# Side chains at a nanobody interface with a thioredoxin domain

The nanobody studied here covers a patch of loops and helices on a thioredoxin domain-containing protein from Hymenobacteraceae. The patch includes a Trp-Cys-Lys-Pro stretch, nearby nonpolar side chains and several polar groups.

Target sequence: MFFRCTLGLCLMLFTYLLPSAATAQTQKVAKVKLPHLQKYLNSTSDTTYIINFWATWCKPCIEELPSFEAVQKQYAGQPVQVVLVSMDFAKDLEKKVVPFVTRNKLQSTVFLLDEPDQNAWIDLIDPSWSGAIPATLFVNNARKQRLFLEKPLTLAQLQEHLTSKFSKNP

Starting nanobody: EVQLVESGGGVVQPGGSLRLSCAASGFTLSDYDMYWYRQAAGIERELIATIEFDGSTDYVDSVKGRFTISRDNSENTMYLQMNSLRAEDTGLYYCARPDFPKGMLVYWGQGTLVTVSS

Predicted structure:
């Protein structure tokens, strides 16, 4: 009776194929909660974080993103990190945000903040923030530097703020 | 200071047509995606049509082919052309703009009533 040796090989091949395929489809843009954003807000690293709040439905947000990408590239290898925080509805992650990030080849850190009760957290960014986007927070807690701007920013304005208020570029 | 004012609702027979308007003030309408919602009595508001700021449009299946969303940027006004109206289209129609002002997920208009009855 030869029914004991063929069942073990099929299970190993099936296990290796499933985990790799599933994880690859969802790793482009993470959907996160407030504690994830707070890691940047409360970081003690001597790094200037440029935290930009945007959405795919916001034309002035979209129009400024190339400037943020240019700054991230300009400061490659320096302690400056652009963080692009999508304010899109969570249901639109796969149909709006992921395609936008892919099509525009965004290289900065990107995630979707899934915190629908804005009153619970927008004051943690800045008490004067109305909640409107685009908005940008520059923060370096190690140097006690913070600047919040509730307006679109040009490349020149981004560079000016970094060189005049946040620059430690030797 | 953002305001959305809907108009053009009324009573119409089945198979009839109506054109709704959404006059926007306090912002440039073409800088945002814009929405039409409807609400039948006792039911949550339902998104029925979207116009993205690049001009692309999308519709729920129940209105596709019968309703057309459009805008006139020179008048800062969005429209909903509703054709082949049915009794189930009866309800309050709202335009909306996304944004995250404190306490809100979108700006809403006051709504305009559409009644489809014989």
């Amino acid at each position: 009776m030869f029914f004991r040796c063929t069942l073990g090989l099929c299970l190993m091949l099936f296990t290796y194929l499933l985990p790799s395929a599933a994880t690859a489809q969802t790793q482009k843009v993470a959907k996160v909660k407030l504690p994830h954003l707070q890691k940047y807000l409360n970081s003690t690293s001597d790094t200037t974080y440029i935290i930009n709040f945007w959405a795919t439905w916001c034309k002035p947000c979209i129009e400024e993103l190339p400037s943020f990408e240019a700054v991230q590239k300009q400061y490659a290898g320096q302690p400056v990190q652009v963080v692009l925080v999508s304010m899109d509805f969570a249901k639109d992650l796969e149909k709006k945000v992921v395609p936008f990030v892919t099509r525009n080849k965004l290289q900065s850190t990107v995630f979707l903040l899934d915190e629908p009760d804005q009153n619970a957290w927008i004051d943690l960014i800045d008490p004067s923030w109305s909640g409107a986007i685009p908005a940008t927070l520059f923060v370096n807690n190690a140097r006690k530097q913070r600047l919040f701007l509730e307006k679109p920013l040009t490349l020149a304005q981004l560079q000016e703020h970094l060189t005049s208020k946040f620059s430690k570029n030797p | 200071e953002v305001q959305l004012v809907e108009s053009g609702g009324g009573v119409v027979q089945p198979g009839g047509s109506l054109r709704l308007s959404c006059a926007a003030s306090g912002f440039t309408l073409s800088d945002y995606d814009m929405y039409w919602y409807r609400q039948a009595a006792g039911i949550e508001r339902e998104l029925i049509a979207t116009i993205e700021f690049d001009g692309s449009t999308d519709y729920v299946d129940s209105v596709k082919g019968r309703f057309t969303i459009s805008r006139d940027n020179s008048e800062n006004t969005m429209y909903l052309q509703m054709n082949s109206l049915r009794a189930e289209d009866t309800g309050l129609y709202y335009c909306a703009r996304p944004d995250f002002p404190k306490g809100m997920l979108v700006y809403w208009g006051q709504g305009t009533l559409v009644t489809v009855s014989s």

Numbering is sequential along each chain and follows no antibody scheme. On the target, loops supply Thr56, Trp57, Cys58, Met87, Phe89, Gly131 and Ile133, while helices supply Lys59, Pro60, Ile62, Gln118 and Asn119. A further loop residue, Lys96, adds a positive charge.

The structures and binding effects described here, however plausible, are computed rather than measured. Each variant is made from the best design so far, called the incumbent, and compared with it.

## 1. P101S

Engagement of the target by the P101S variant is predicted to stay about the same. Binder Pro101, in CDR3, only grazes target Gln118 and Ser130, and serine similarly brushes Ser130 and Gly131. There seems to be little contact to lose, and the starting design remains the incumbent.

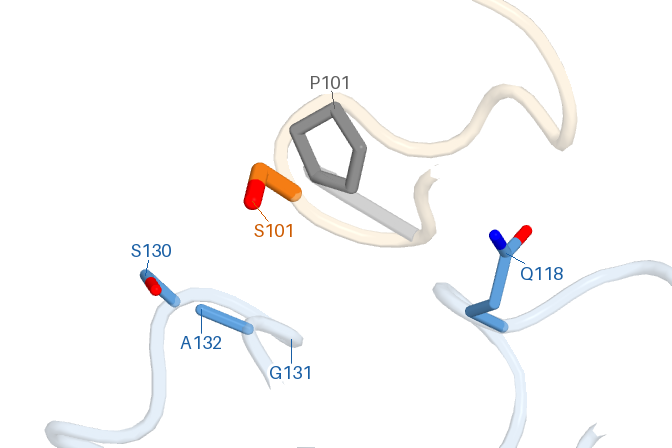
P101S is shown with the old side chain in gray, the new one in orange, and target Gln118, Ser130, Gly131 and Ala132 in blue. Dashes in these pictures mark polar contacts in a single prediction; some don't hold up in repeat predictions, and the text doesn't count them.

## 2. S30R

For the binder carrying S30R, the modelled association is disfavored relative to the incumbent. Ser30, in CDR1, makes only glancing contact with target Lys59, and the variant cannot be placed reliably. Repulsion between arginine and that lysine is conceivable, but the contacts do not establish a cause. Serine stays.

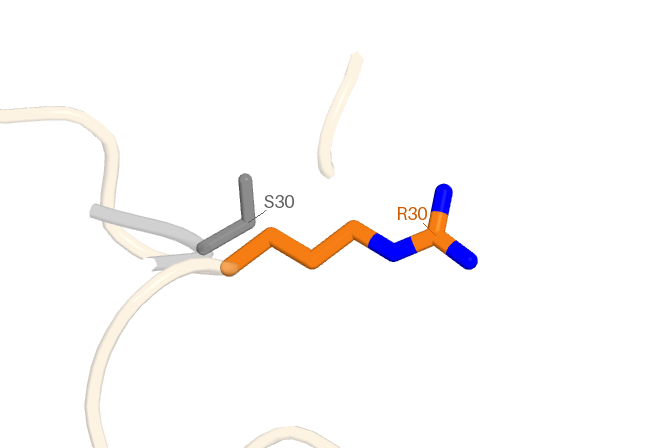
S30R is shown with no target residue near enough to be drawn.

## 3. F53S

In this binder, F53S sharply reduces predicted binding. Phe53, in CDR2, rests against target Trp57 and Lys59, whereas the serine variant has no dependable docking geometry. A small polar side chain probably cannot replace a ring lying against an indole and a lysine's hydrocarbon stem. The edit is dropped.

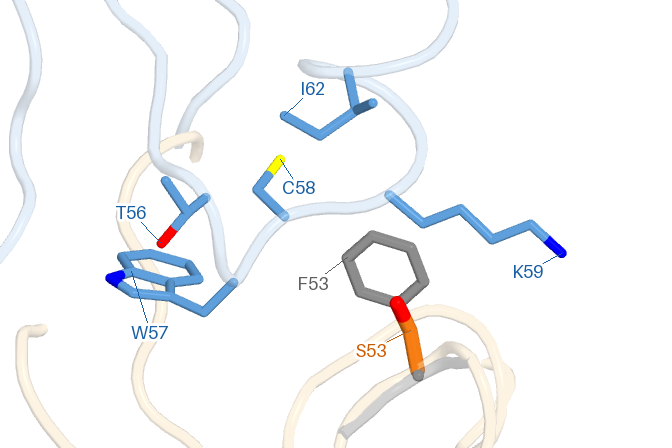
F53S is overlaid on the earlier pose beside target Trp57, Lys59 and Ile62.

## 4. F100D

Computed engagement wanes steeply with F100D. Phe100, in CDR3, nestles against target Trp57, Met87 and Gln118. The variant's placement is uncertain, but aspartate would remove the ring and bring a charge into largely nonpolar surroundings, where shedding water is costly. Phenylalanine is kept.

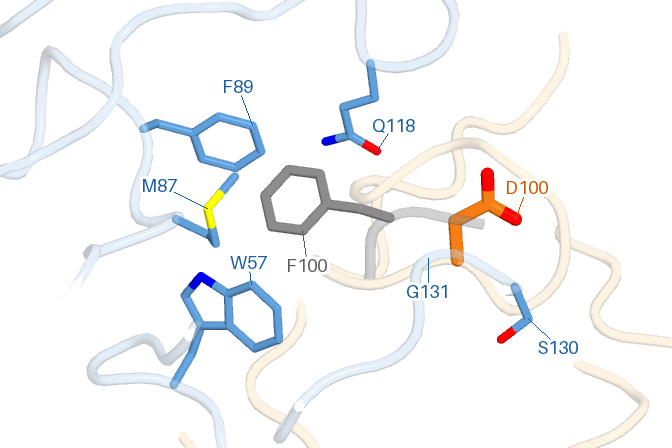
F100D is shown among target Trp57, Met87, Phe89 and Gln118.

## 5. P101Q

With P101Q, the predicted association is on par with the incumbent. Proline's light contacts give way to a backbone hydrogen bond with target Gln118, and binder Phe100 gains packing against target Trp121. Added contacts need not bring a net benefit, perhaps because a new hydrogen bond replaces one to water. The edit is not carried forward.

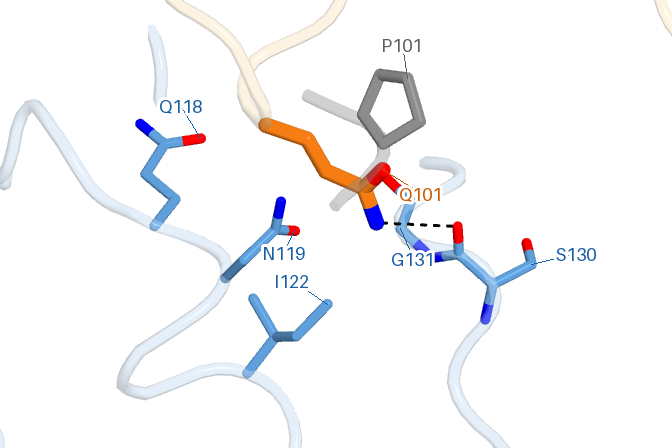
P101Q is shown near target Gln118, Asn119 and Ser130, with the old binder overlaid on the new pose.

## 6. D33E

D33E is expected to reduce binding greatly. Asp33, in CDR1, lies against target Trp57, and their backbones share a hydrogen bond. Glutamate keeps the charge and adds just one methylene, yet no trustworthy arrangement emerges. This suggests a close fit in which length matters, and aspartate stays.

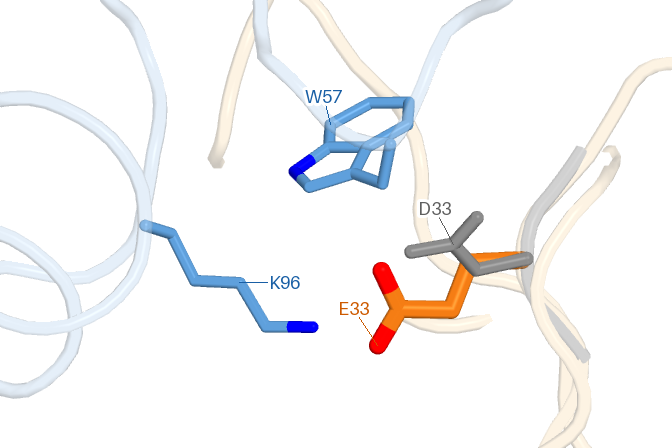
D33E is superposed on the earlier pose beside target Trp57 and Lys96.

## 7. D31I

Modelled engagement by the D31I variant falls sharply. Asp31, in CDR1, forms a backbone-to-backbone hydrogen bond with target Lys59 and sits against Pro60. The variant's contacts are unresolved. Branched, nonpolar isoleucine may disturb that backbone pairing or forfeit a favorable charge near the lysine. The incumbent stands.

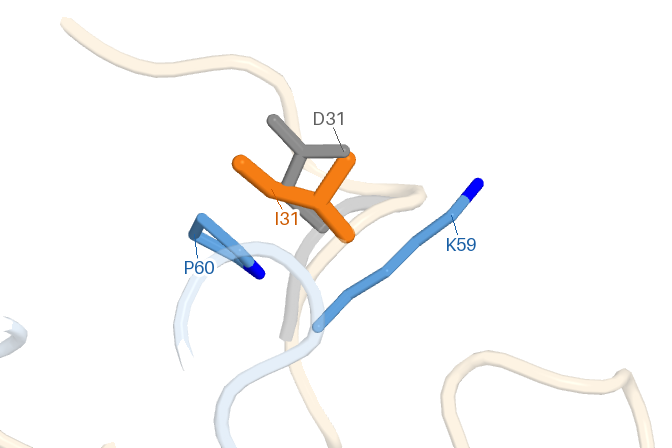
D31I is overlaid on the earlier pose next to target Lys59 and Pro60.

## 8. F100Y

For the binder carrying F100Y, association is strongly disfavored in the prediction. Tyrosine preserves the ring that meets target Trp57, Met87 and Gln118, but the variant has no well-defined placement. Its added hydroxyl may crowd the site or lack a hydrogen-bond partner there. Phe100 remains.

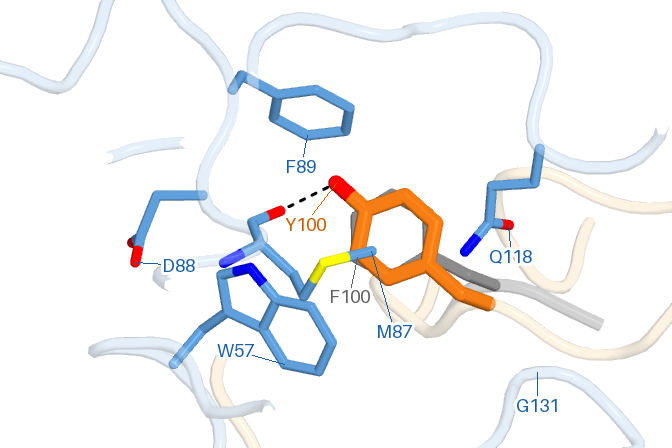
F100Y is shown with target Trp57, Met87, Asp88, Phe89 and Gln118.

## 9. F100Q

In this binder, F100Q reduces predicted binding, though less severely than aspartate or tyrosine does. Glutamine gives up the aromatic packing against target Trp57, Met87 and Gln118, and its own contacts cannot be assigned. All three replacements add polarity, suggesting a preference for a nonpolar group, although a neutral, flexible chain may be easier to accommodate. The edit is dropped.

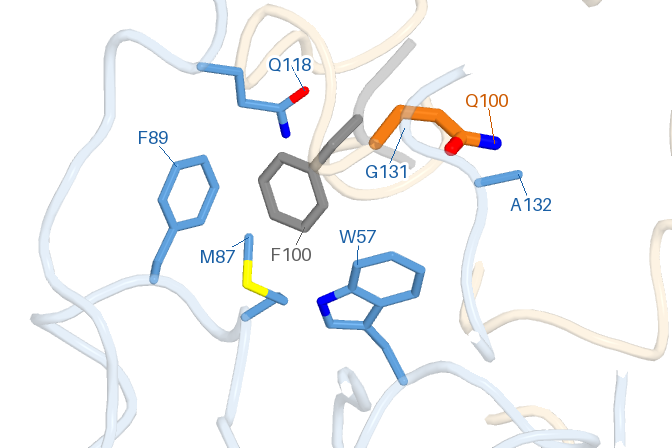
F100Q is shown among target Trp57, Met87, Phe89 and Gln118.

## 10. F53R

Engagement by the F53R variant is computed to weaken greatly. No reliable arrangement replaces the packing of phenylalanine against target Trp57 and Lys59. Since both small serine and long arginine fare poorly, the missing ring is a likely common cause, and arginine may also repel the lysine. The incumbent is unchanged.

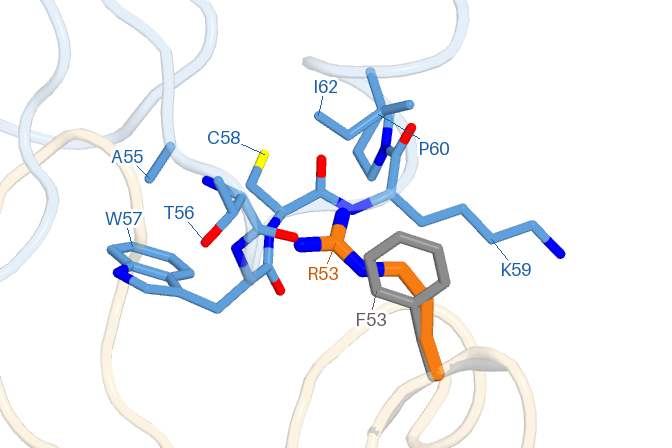
F53R is superposed on the earlier pose near target Thr56, Trp57, Lys59 and Ile62.

## 11. P98M

With P98M, the modelled association is heavily disfavored relative to the incumbent. Pro98, in CDR3, presses against target Trp57, while the methionine variant cannot be positioned with confidence. Proline offers both a compact nonpolar surface and a restrained backbone, a combination that flexible methionine probably cannot supply. Proline stays.

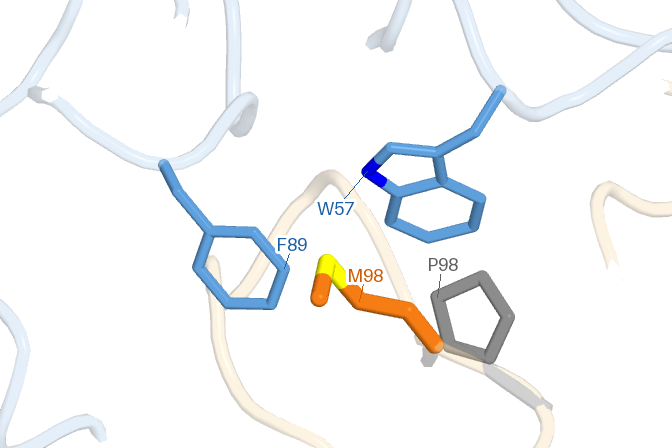
P98M is overlaid on the earlier pose beside target Trp57 and Phe89.

## 12. E52I

E52I cuts predicted binding sharply. Glu52, in CDR2, forms a salt bridge with target Lys96. The variant's geometry is uncertain, but isoleucine cannot pair with a charge, so loss of the bridge is the simplest explanation. Glutamate is retained.

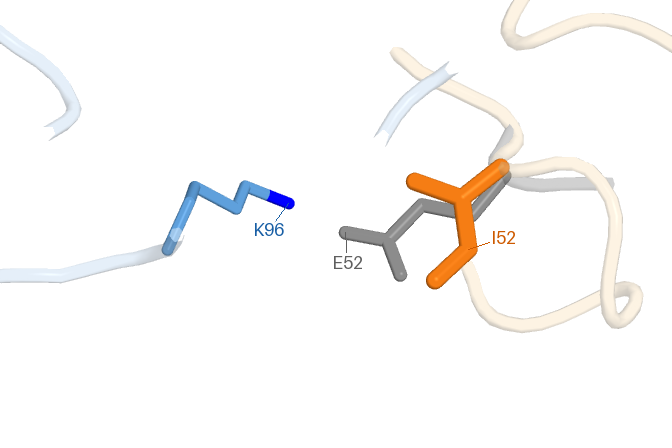
E52I is superposed on the earlier pose next to target Lys96.

## 13. F53W

Engagement of the target by the F53W variant is predicted to intensify greatly. Tryptophan keeps the packing against target Trp57 and Lys59, extends it to Ile62, and forms a hydrogen bond to the backbone of Thr56. The indole offers a broader face than phenylalanine and an NH donor, and both plausibly contribute. This variant becomes the incumbent.

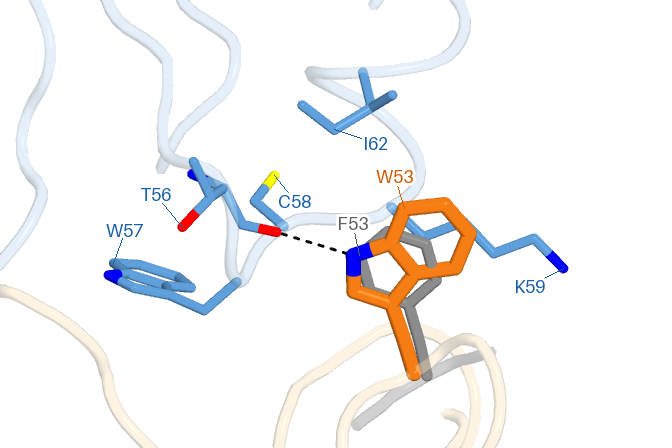
F53W is shown with target Thr56, Trp57, Cys58, Lys59 and Ile62.

## 14. W53V

For the binder carrying W53V, the computed association is strongly disfavored relative to the new incumbent. The variant has no dependable placement, and valine lacks both the indole's donor for target Thr56 and its reach across Trp57, Lys59 and Ile62. Nonpolar character alone appears insufficient, so Trp53 stays.

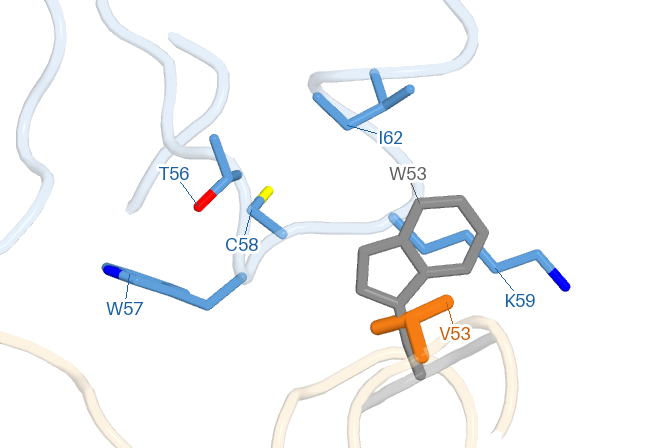
W53V is overlaid on the earlier pose beside target Thr56, Trp57, Lys59 and Ile62.

## 15. D99G

In this binder, D99G boosts predicted binding. In the incumbent, CDR3 residue Asp99 only skims target Trp57 and Ala132. Glycine makes no persistent target contact, but binder Tyr32 gains packing against target Cys58. The benefit is therefore probably indirect: glycine may let the loop settle, or spare the cost of partly burying a charge. D99G joins F53W in the incumbent.

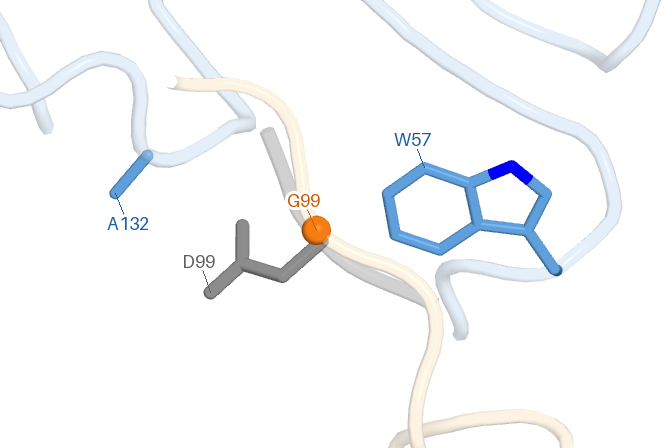
D99G is shown near target Trp57 and Ala132.

## 16. P101G

Modelled engagement persists essentially unchanged with P101G. Proline grazes target Gln118, and glycine brushes Gln118, Ser130 and Gly131, while binder Leu105 gains packing against Gln118. As with serine and glutamine, the side chain here seems to matter little. The incumbent keeps Pro101.

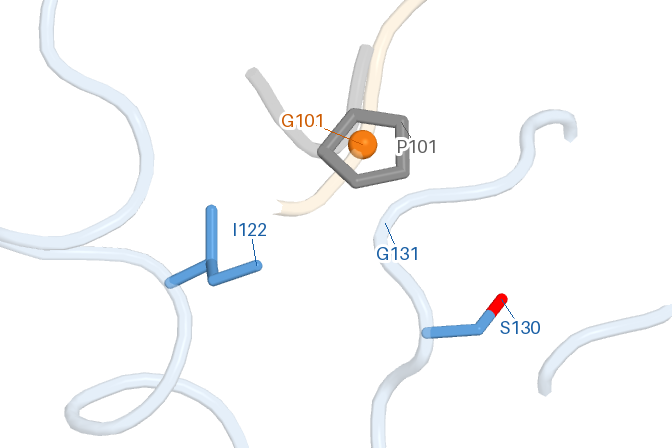
P101G is shown near target Ile122, Ser130 and Gly131.

## The resulting design

The best design overall carries F53W/D99G. It is predicted to bind far better than the start, and its interface is modelled with confidence.

Final nanobody: EVQLVESGGGVVQPGGSLRLSCAASGFTLSDYDMYWYRQAAGIERELIATIEWDGSTDYVDSVKGRFTISRDNSENTMYLQMNSLRAEDTGLYYCARPGFPKGMLVYWGQGTLVTVSS

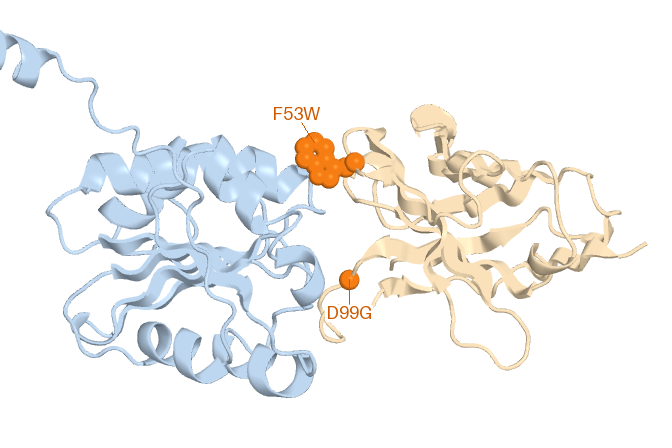
The whole final complex shows the target in pale blue and the binder in pale orange, with the F53W/D99G changes as orange spheres.

## What this target wants from a binder

The predictions favor a binder that surrounds target Trp57 using all three CDRs, here through Tyr32, Asp33, Trp53 and Pro98. Binder position 53 calls for a broad aromatic side chain, with tryptophan the best of those tried. Position 100 favors phenylalanine, which in the final complex meets target Met87, Gln118 and Gly131. Compact Pro98 also lies against target Phe89, as do binder Tyr35 and Val106, two positions left untested.

Around this packing, the predictions favor acidic residues at binder positions 31, 33 and 52. Asp31 and Asp33 pair their backbones with target Lys59 and Trp57, respectively, and in the final complex both Asp33 and Glu52 form salt bridges with target Lys96. Glycine is preferred to aspartate at binder position 99, while position 101 tolerates every replacement tried.

The edits to avoid, by these predictions, remove the ring at position 53 or 100, exchange the acid at 31 or 52 for isoleucine, or place arginine at 30 or methionine at 98. Even conservative edits deserve caution where packing is close, since one extra methylene at 33 or one hydroxyl at 100 carries a large predicted cost.